# Side-chain swaps in a minibinder against segregation and condensation protein B

The target is segregation and condensation protein B from Fusobacteriia.

Target sequence: MIKEEIIGIKEQIESILLLGGDEIKIRDLSKFFSVSIEKILQILEELKKERFNTGINIEIDQEIVYLITNPRCGEIVNLYFKQDVKPKKLSNAALETLSIIAYRQPITKSEIEAVRGVSTDRVVQTLEERKFIRICGKRETIGRPNLYEITDKFLGYLGISSVEELPQYEDMKEKLNGTNENK

Starting binder sequence: MTRREIKRELEELIREAERSSGNSRARAIALPSLFLALIIFQRFPYDDDEDDEDGEELLRAARRFFEAFLAQ

In silico complex, binder last:
Amino acid sequence: MIKEEIIGIKEQIESILLLGGDEIKIRDLSKFFSVSIEKILQILEELKKERFNTGINIEIDQEIVYLITNPRCGEIVNLYFKQDVKPKKLSNAALETLSIIAYRQPITKSEIEAVRGVSTDRVVQTLEERKFIRICGKRETIGRPNLYEITDKFLGYLGISSVEELPQYEDMKEKLNGTNENK
Amino acid sequence: MTRREIKRELEELIREAERSSGNSRARAIALPSLFLALIIFQRFPYDDDEDDEDGEELLRAARRFFEAFLAQ
């Protein structure tokens, strides 16, 4: 039997994440290994892809990287530990806002407000605090407003692995993005 | 309401919204919200012979989404 390759930086980072909890910063990995931030990000993206269909996934939240359980394993894990599986309730505003973000992401608060017809500041703040949505960039318009997307935590709350599993996702995305009527 | 009754009502609201799917507000708000309500309802159901207060709350939310659509 031929021995596998030697342990590389990717495997070493994986081990660090196991013990580091949610405190490992990408900048600190870059400094420790003496490689660029871009190189660390490439390695983390490769590791995230490789672990996508395993029980332990990689989550990157801003500058922090950590291990999480695969959201698709949430039910069996809760059953094993006999945890309360009852979901925390979502308000009507949260449910509506999440549905808009899920089907239109990436999206700004102003764009959400245009669809809802009411202010979204409080509900967006609450959803960010629950880690159901996150800022994923800025739109290049006046004010450079934040762009929002749903997270893997929300996908886990729904019990699905990707937004493409949402009902009629491709059809809804096409119609919402394909609107080119006169304005 | 039992879980079977709640599921049936949620599915009926979805069918009604789909019949009106030419309305851009229905597709932007009502259908996505109803889809999420049904997914959440189905995510955690074990007791189908008892009244389901959480499920009834989701159904009330779904009806409010649909009523807001009709008012437009």

All structures and binding outcomes here are computed, not measured, and may be mistaken.

## 1. Phe44Val and Glu57Arg

According to the prediction, Phe44Val with Glu57Arg makes the binder worse at holding the target. In the parent sequence, loop residue Phe44 rests against the target's Pro87, and Glu57 in helix 3 forms a salt bridge with the target's Lys89. The variant cannot be placed reliably, so its contacts are unknown. Valine's shorter reach could be responsible, as could a positive arginine facing a lysine. Neither swap is kept.

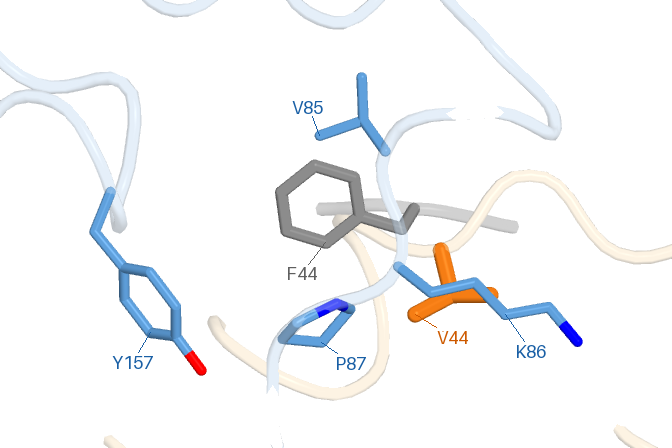
Phe44Val beside target Val85, Lys86, Pro87 and Tyr157, with the old side chain gray, the new one orange and target residues blue. These views use one predicted model apiece and draw its polar contacts as dashes; the text goes by what most predictions agree on, which may be fewer bonds.

## 2. Glu18Lys and Ser33Ala

Glu18Lys with Ser33Ala is a probable impairment in the model. Binder Glu18, in helix 1, hydrogen-bonds to target Gln168, while binder Ser33, in helix 2, does so to target Ser99. Reversing the charge or removing the hydroxyl might disrupt these links, but no dependable complex emerges to tell which matters. The parent sequence stays.

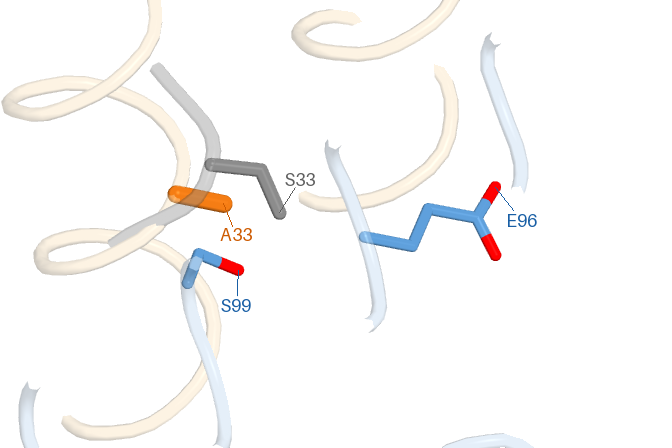
Ser33Ala with target Glu96 and Ser99.

## 3. Phe35Tyr

Phe35Tyr is expected to leave the binder holding the target more tightly. The helix 2 phenylalanine lies against the target's Pro167 and Gln168. Tyrosine preserves that ring packing and, longer by a hydroxyl, also reaches target Met172.

The wider contact may outweigh losses elsewhere: the hydrogen bonds from binder Glu18 to target Gln168 and from binder Arg43 to the backbone of target Gly156, and the salt bridge from binder Asp54 to target Lys89. Tyr35 joins the parent sequence.

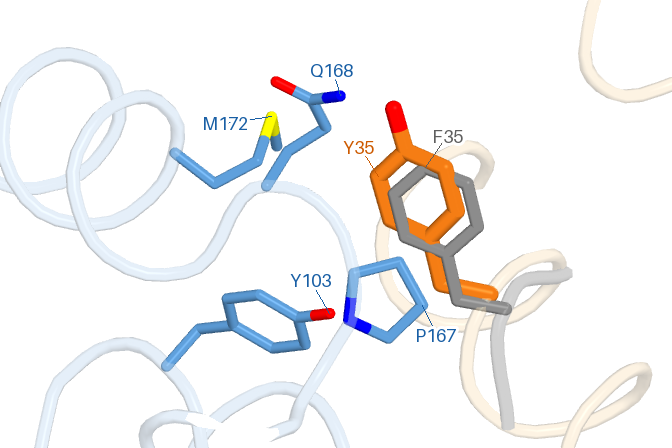
Phe35Tyr among target Tyr103, Pro167, Gln168 and Met172.

## 4. Pro32Ile and Ile40Leu

With Pro32Ile and Ile40Leu, predicted binding suffers badly. On the binder's helix 2, Pro32 meets target Tyr103 and Met172, and Ile40 meets target Tyr157 and Leu158. Both replacements are nonpolar, which suggests a problem of shape. However, the variant has no trustworthy bound structure, and this pairing cannot single out either swap. Both are set aside.

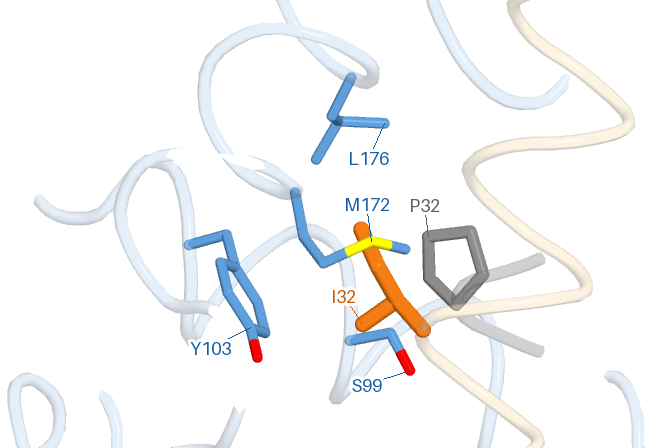
Pro32Ile near target Ser99, Tyr103, Met172 and Leu176.

## 5. Leu31Ile

As a result of Leu31Ile, computed affinity decreases. This helix 2 position touches the target's Met172 with either side chain, so the contacts do not explain the drop. Possibly isoleucine, which branches nearer the backbone, sits less comfortably here. The parent sequence keeps Leu31.

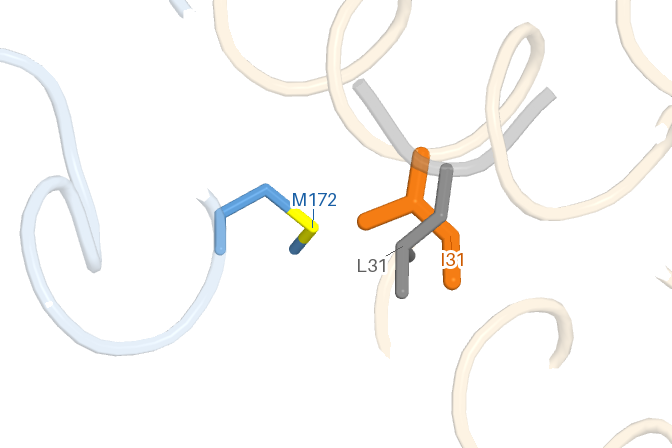
Leu31Ile next to target Met172.

## 6. Leu36Ala and Ala37Ser

The prediction is that Leu36Ala with Ala37Ser makes the binder far worse at holding the target. From helix 2, Leu36 nestles into a largely hydrophobic patch formed by the target's Leu95, Leu98, Ser99, Phe154 and Leu158. Binder Ala37 only grazes target Leu95.

The model finds no convincing placement for the variant. Alanine would plausibly leave a hollow where leucine sits, though the polar serine may also contribute. Neither swap is carried forward.

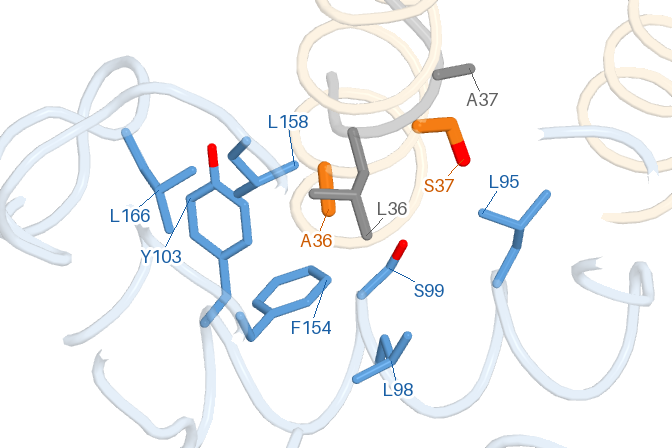
Leu36Ala and Ala37Ser with target residues including Leu95, Leu98, Ser99, Phe154 and Leu158.

## 7. Ile29Arg and Pro32Ile

Ile29Arg with Pro32Ile is a probable improvement in the model, and a large one. Binder Ile29, in helix 2, lies against target Glu96 and Val115 but offers nothing to the acidic group. Arginine forms a salt bridge with that glutamate, and it both packs against target Val115 and Arg116 and hydrogen-bonds to their backbone.

One turn along, binder Ile32 retains proline's contacts with target Tyr103 and Met172 and adds target Ser99, Ile100 and Leu176. That leucine also gains a backbone hydrogen bond from binder Arg25 and packing from binder Ala28.

Charge pairing and fuller packing may both help, but neither swap is tested alone. Both enter the parent sequence.

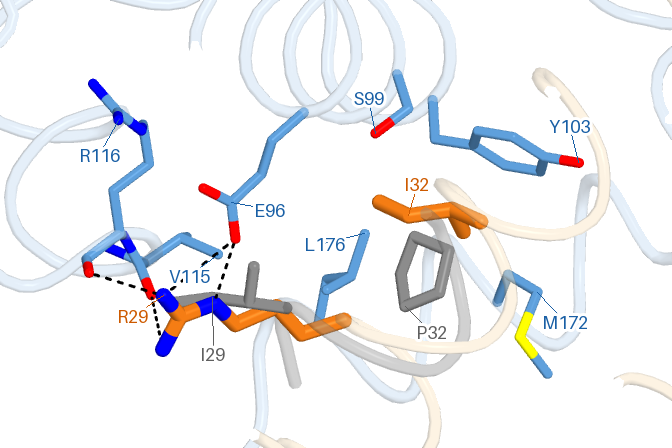
Ile29Arg and Pro32Ile amid target Glu96, Ser99, Tyr103, Val115, Arg116, Met172 and Leu176.

## 8. Ala28Ile and Ala37Val

Ala28Ile and Ala37Val are expected to leave the binder holding the target much less tightly. In helix 2, Ala28 sits against the target's Leu176, and Ala37 brushes the target's Leu95. The variant's position on the target is uncertain, but a reasonable inference is that at least one site lacks room for a branched side chain. Both alanines stay.

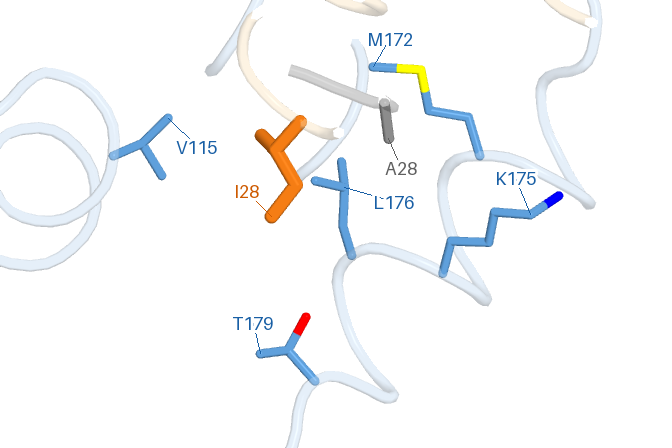
Ala28Ile near target Val115, Met172, Lys175, Leu176 and Thr179.

## 9. Arg64Asp

With Arg64Asp, predicted binding is essentially unaffected. The helix 3 arginine makes only glancing contact with the target's Asn92, whereas aspartate hydrogen-bonds to it. Such a bond may do little more than replace bonds to water, which would account for the absent gain. The parent sequence retains Arg64.

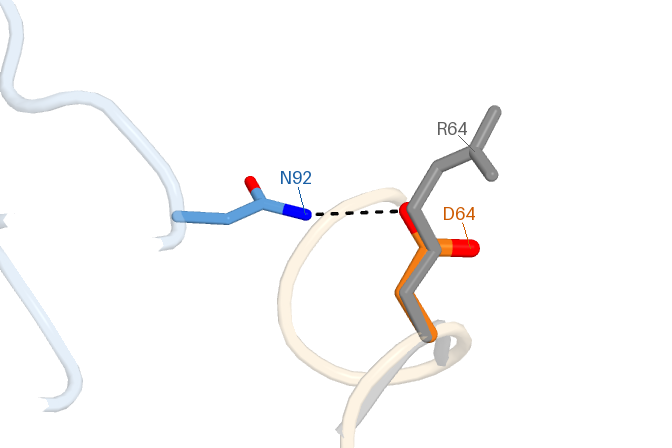
Arg64Asp beside target Asn92.

## 10. Gly22Pro

After Gly22Pro, computed affinity holds about level. Neither residue at this binder loop position keeps a consistent contact with the target.

Elsewhere, binder Ala37 and Arg64 settle against target Leu95 and Asn92, respectively, and binder Phe44 shifts from target Pro87 to Lys86. Packing is lost between binder Arg29 and target Arg116, and between binder Phe65 and target Leu95. These rearrangements seem to cancel, and the swap is not adopted.

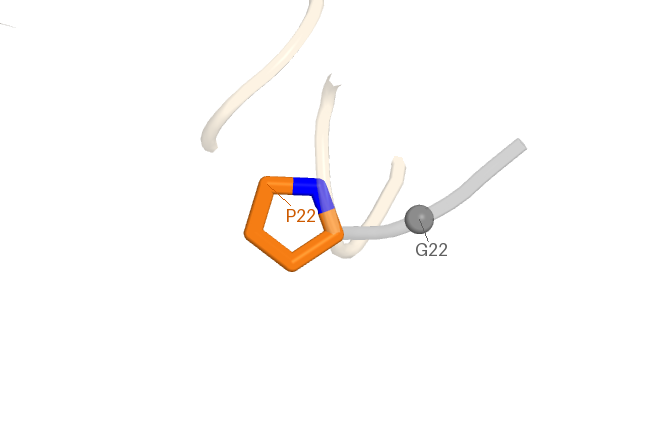
Gly22Pro, with no target residue near enough to be drawn.

## 11. Arg27Phe and Leu36Phe

According to the prediction, Arg27Phe with Leu36Phe makes the binder far worse at holding the target. Binder Arg27, in helix 2, lies near the like-charged target Lys175, yet any relief from removing that charge is not enough. Binder Leu36 already fits among target Leu95, Leu98, Ser99, Phe154 and Leu158, where a rigid ring may be too bulky. With two swaps and no reliable complex, that remains an inference. The parent sequence is unchanged.

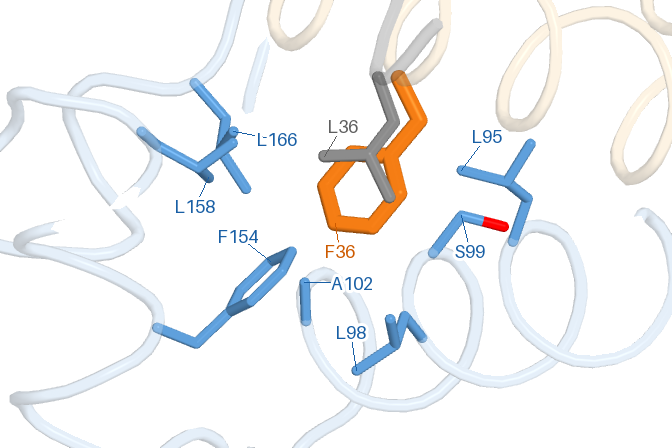
Leu36Phe among target Leu95, Leu98, Ser99, Ala102, Phe154, Leu158 and Leu166.

## 12. Ile40Leu and Arg64Asp

For Ile40Leu with Arg64Asp, the model points to a probable impairment. Binder Ile40 contacts target Tyr157 and Leu158. Leucine keeps the latter but trades the tyrosine for target Pro87 and Phe154, while binder Asp64 again hydrogen-bonds to target Asn92.

Because Arg64Asp alone is about neutral, Ile40Leu is the likely cause, perhaps through losing the tyrosine contact. It may have hurt variant 4 as well. Neither swap is kept.

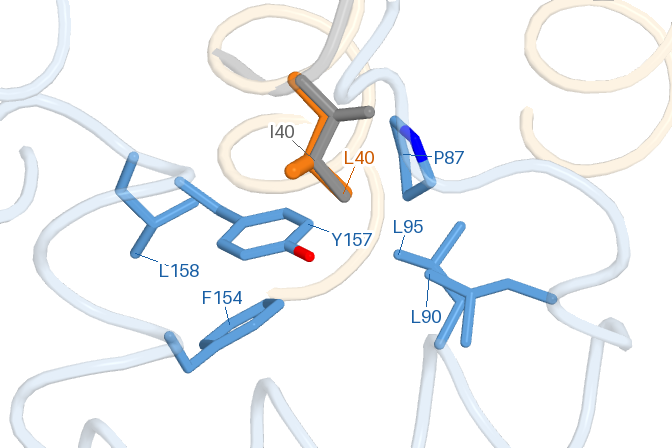
Ile40Leu with target Pro87, Leu90, Leu95, Phe154, Tyr157 and Leu158.

## 13. Arg29Pro and Tyr35His

Arg29Pro and Tyr35His are predicted to leave the binder gripping the target far less tightly. Proline cannot reproduce arginine's salt bridge to target Glu96 or its hydrogen bonds to the target backbone, and it may distort helix 2. Histidine offers a smaller, more polar ring to target Pro167, Gln168 and Met172. Either could matter, and the model settles on no clear bound arrangement. The parent sequence stands.

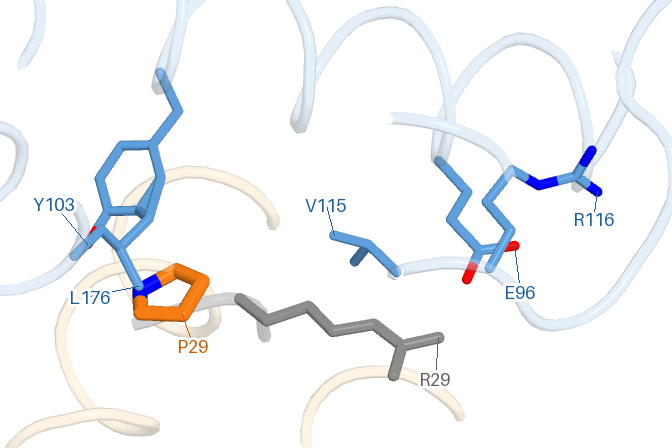
Arg29Pro near target Glu96, Tyr103, Val115, Arg116 and Leu176.

## 14. Ser33Glu

With Ser33Glu, modelled binding suffers severely. The small helix 2 serine hydrogen-bonds to the target's Ser99. Glutamate's contacts cannot be assigned with confidence, but it would probably crowd the site and bring negative charge near target Glu96. Together with variant 2, this suggests a preference for a small hydroxyl side chain. The binder keeps Ser33.

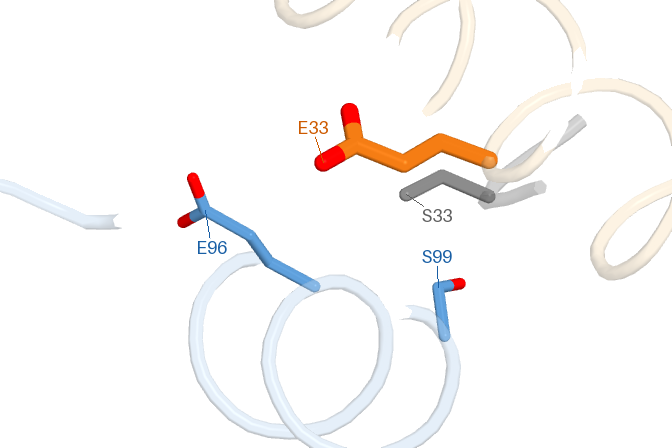
Ser33Glu beside target Glu96 and Ser99.

## 15. Arg25Tyr and Ala28Gly

As a result of Arg25Tyr and Ala28Gly, predicted affinity decreases. Early in helix 2, tyrosine exchanges arginine's hydrogen bond to the backbone of target Leu176 for packing against target Leu176, Thr179 and Asn180. Alanine rests on that same leucine, whereas glycine only skims it and target Met172. Binder Arg29 also loses its hold on target Arg116.

The new packing apparently fails to repay these losses, and glycine may loosen the helix. Neither swap is retained.

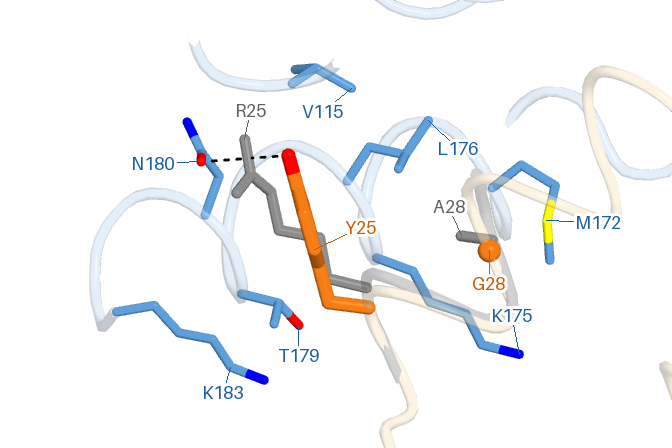
Arg25Tyr and Ala28Gly with target residues including Met172, Leu176, Thr179 and Asn180.

## What this target wants from a binder

The best design is variant 7, which carries Ile29Arg, Pro32Ile and Phe35Tyr and is predicted to bind far better than the start.

Final binder sequence: MTRREIKRELEELIREAERSSGNSRARARALISLYLALIIFQRFPYDDDEDDEDGEELLRAARRFFEAFLAQ

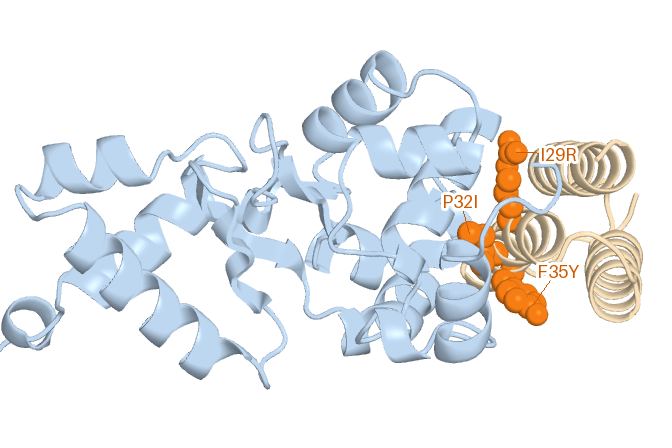
The whole final complex, with the target pale blue, the binder pale orange and the side chains that differ from the start as orange spheres.

The predictions favor an interface carried by the binder's helix 2. Its nonpolar center has Leu36 in the patch around target Leu98 and Phe154, Ile40 against target Tyr157, and Leu31, Ile32 and Tyr35 around target Met172. The favored polar partners are binder Arg29, for target Glu96 and the nearby backbone, and binder Ser33, for target Ser99. At the edges, binder Arg25 and Ala28 engage target Leu176, binder Phe44 covers target Pro87, and binder Glu57 pairs with target Lys89.

The predictions argue against glutamate at binder position 33, isoleucine at 31 and probably leucine at 40. Less certainly, since the evidence comes from paired swaps, they discourage shrinking or enlarging the binder's Leu36 or Ala28, adding bulk at 37, placing proline at 29 and reversing the charge at 57.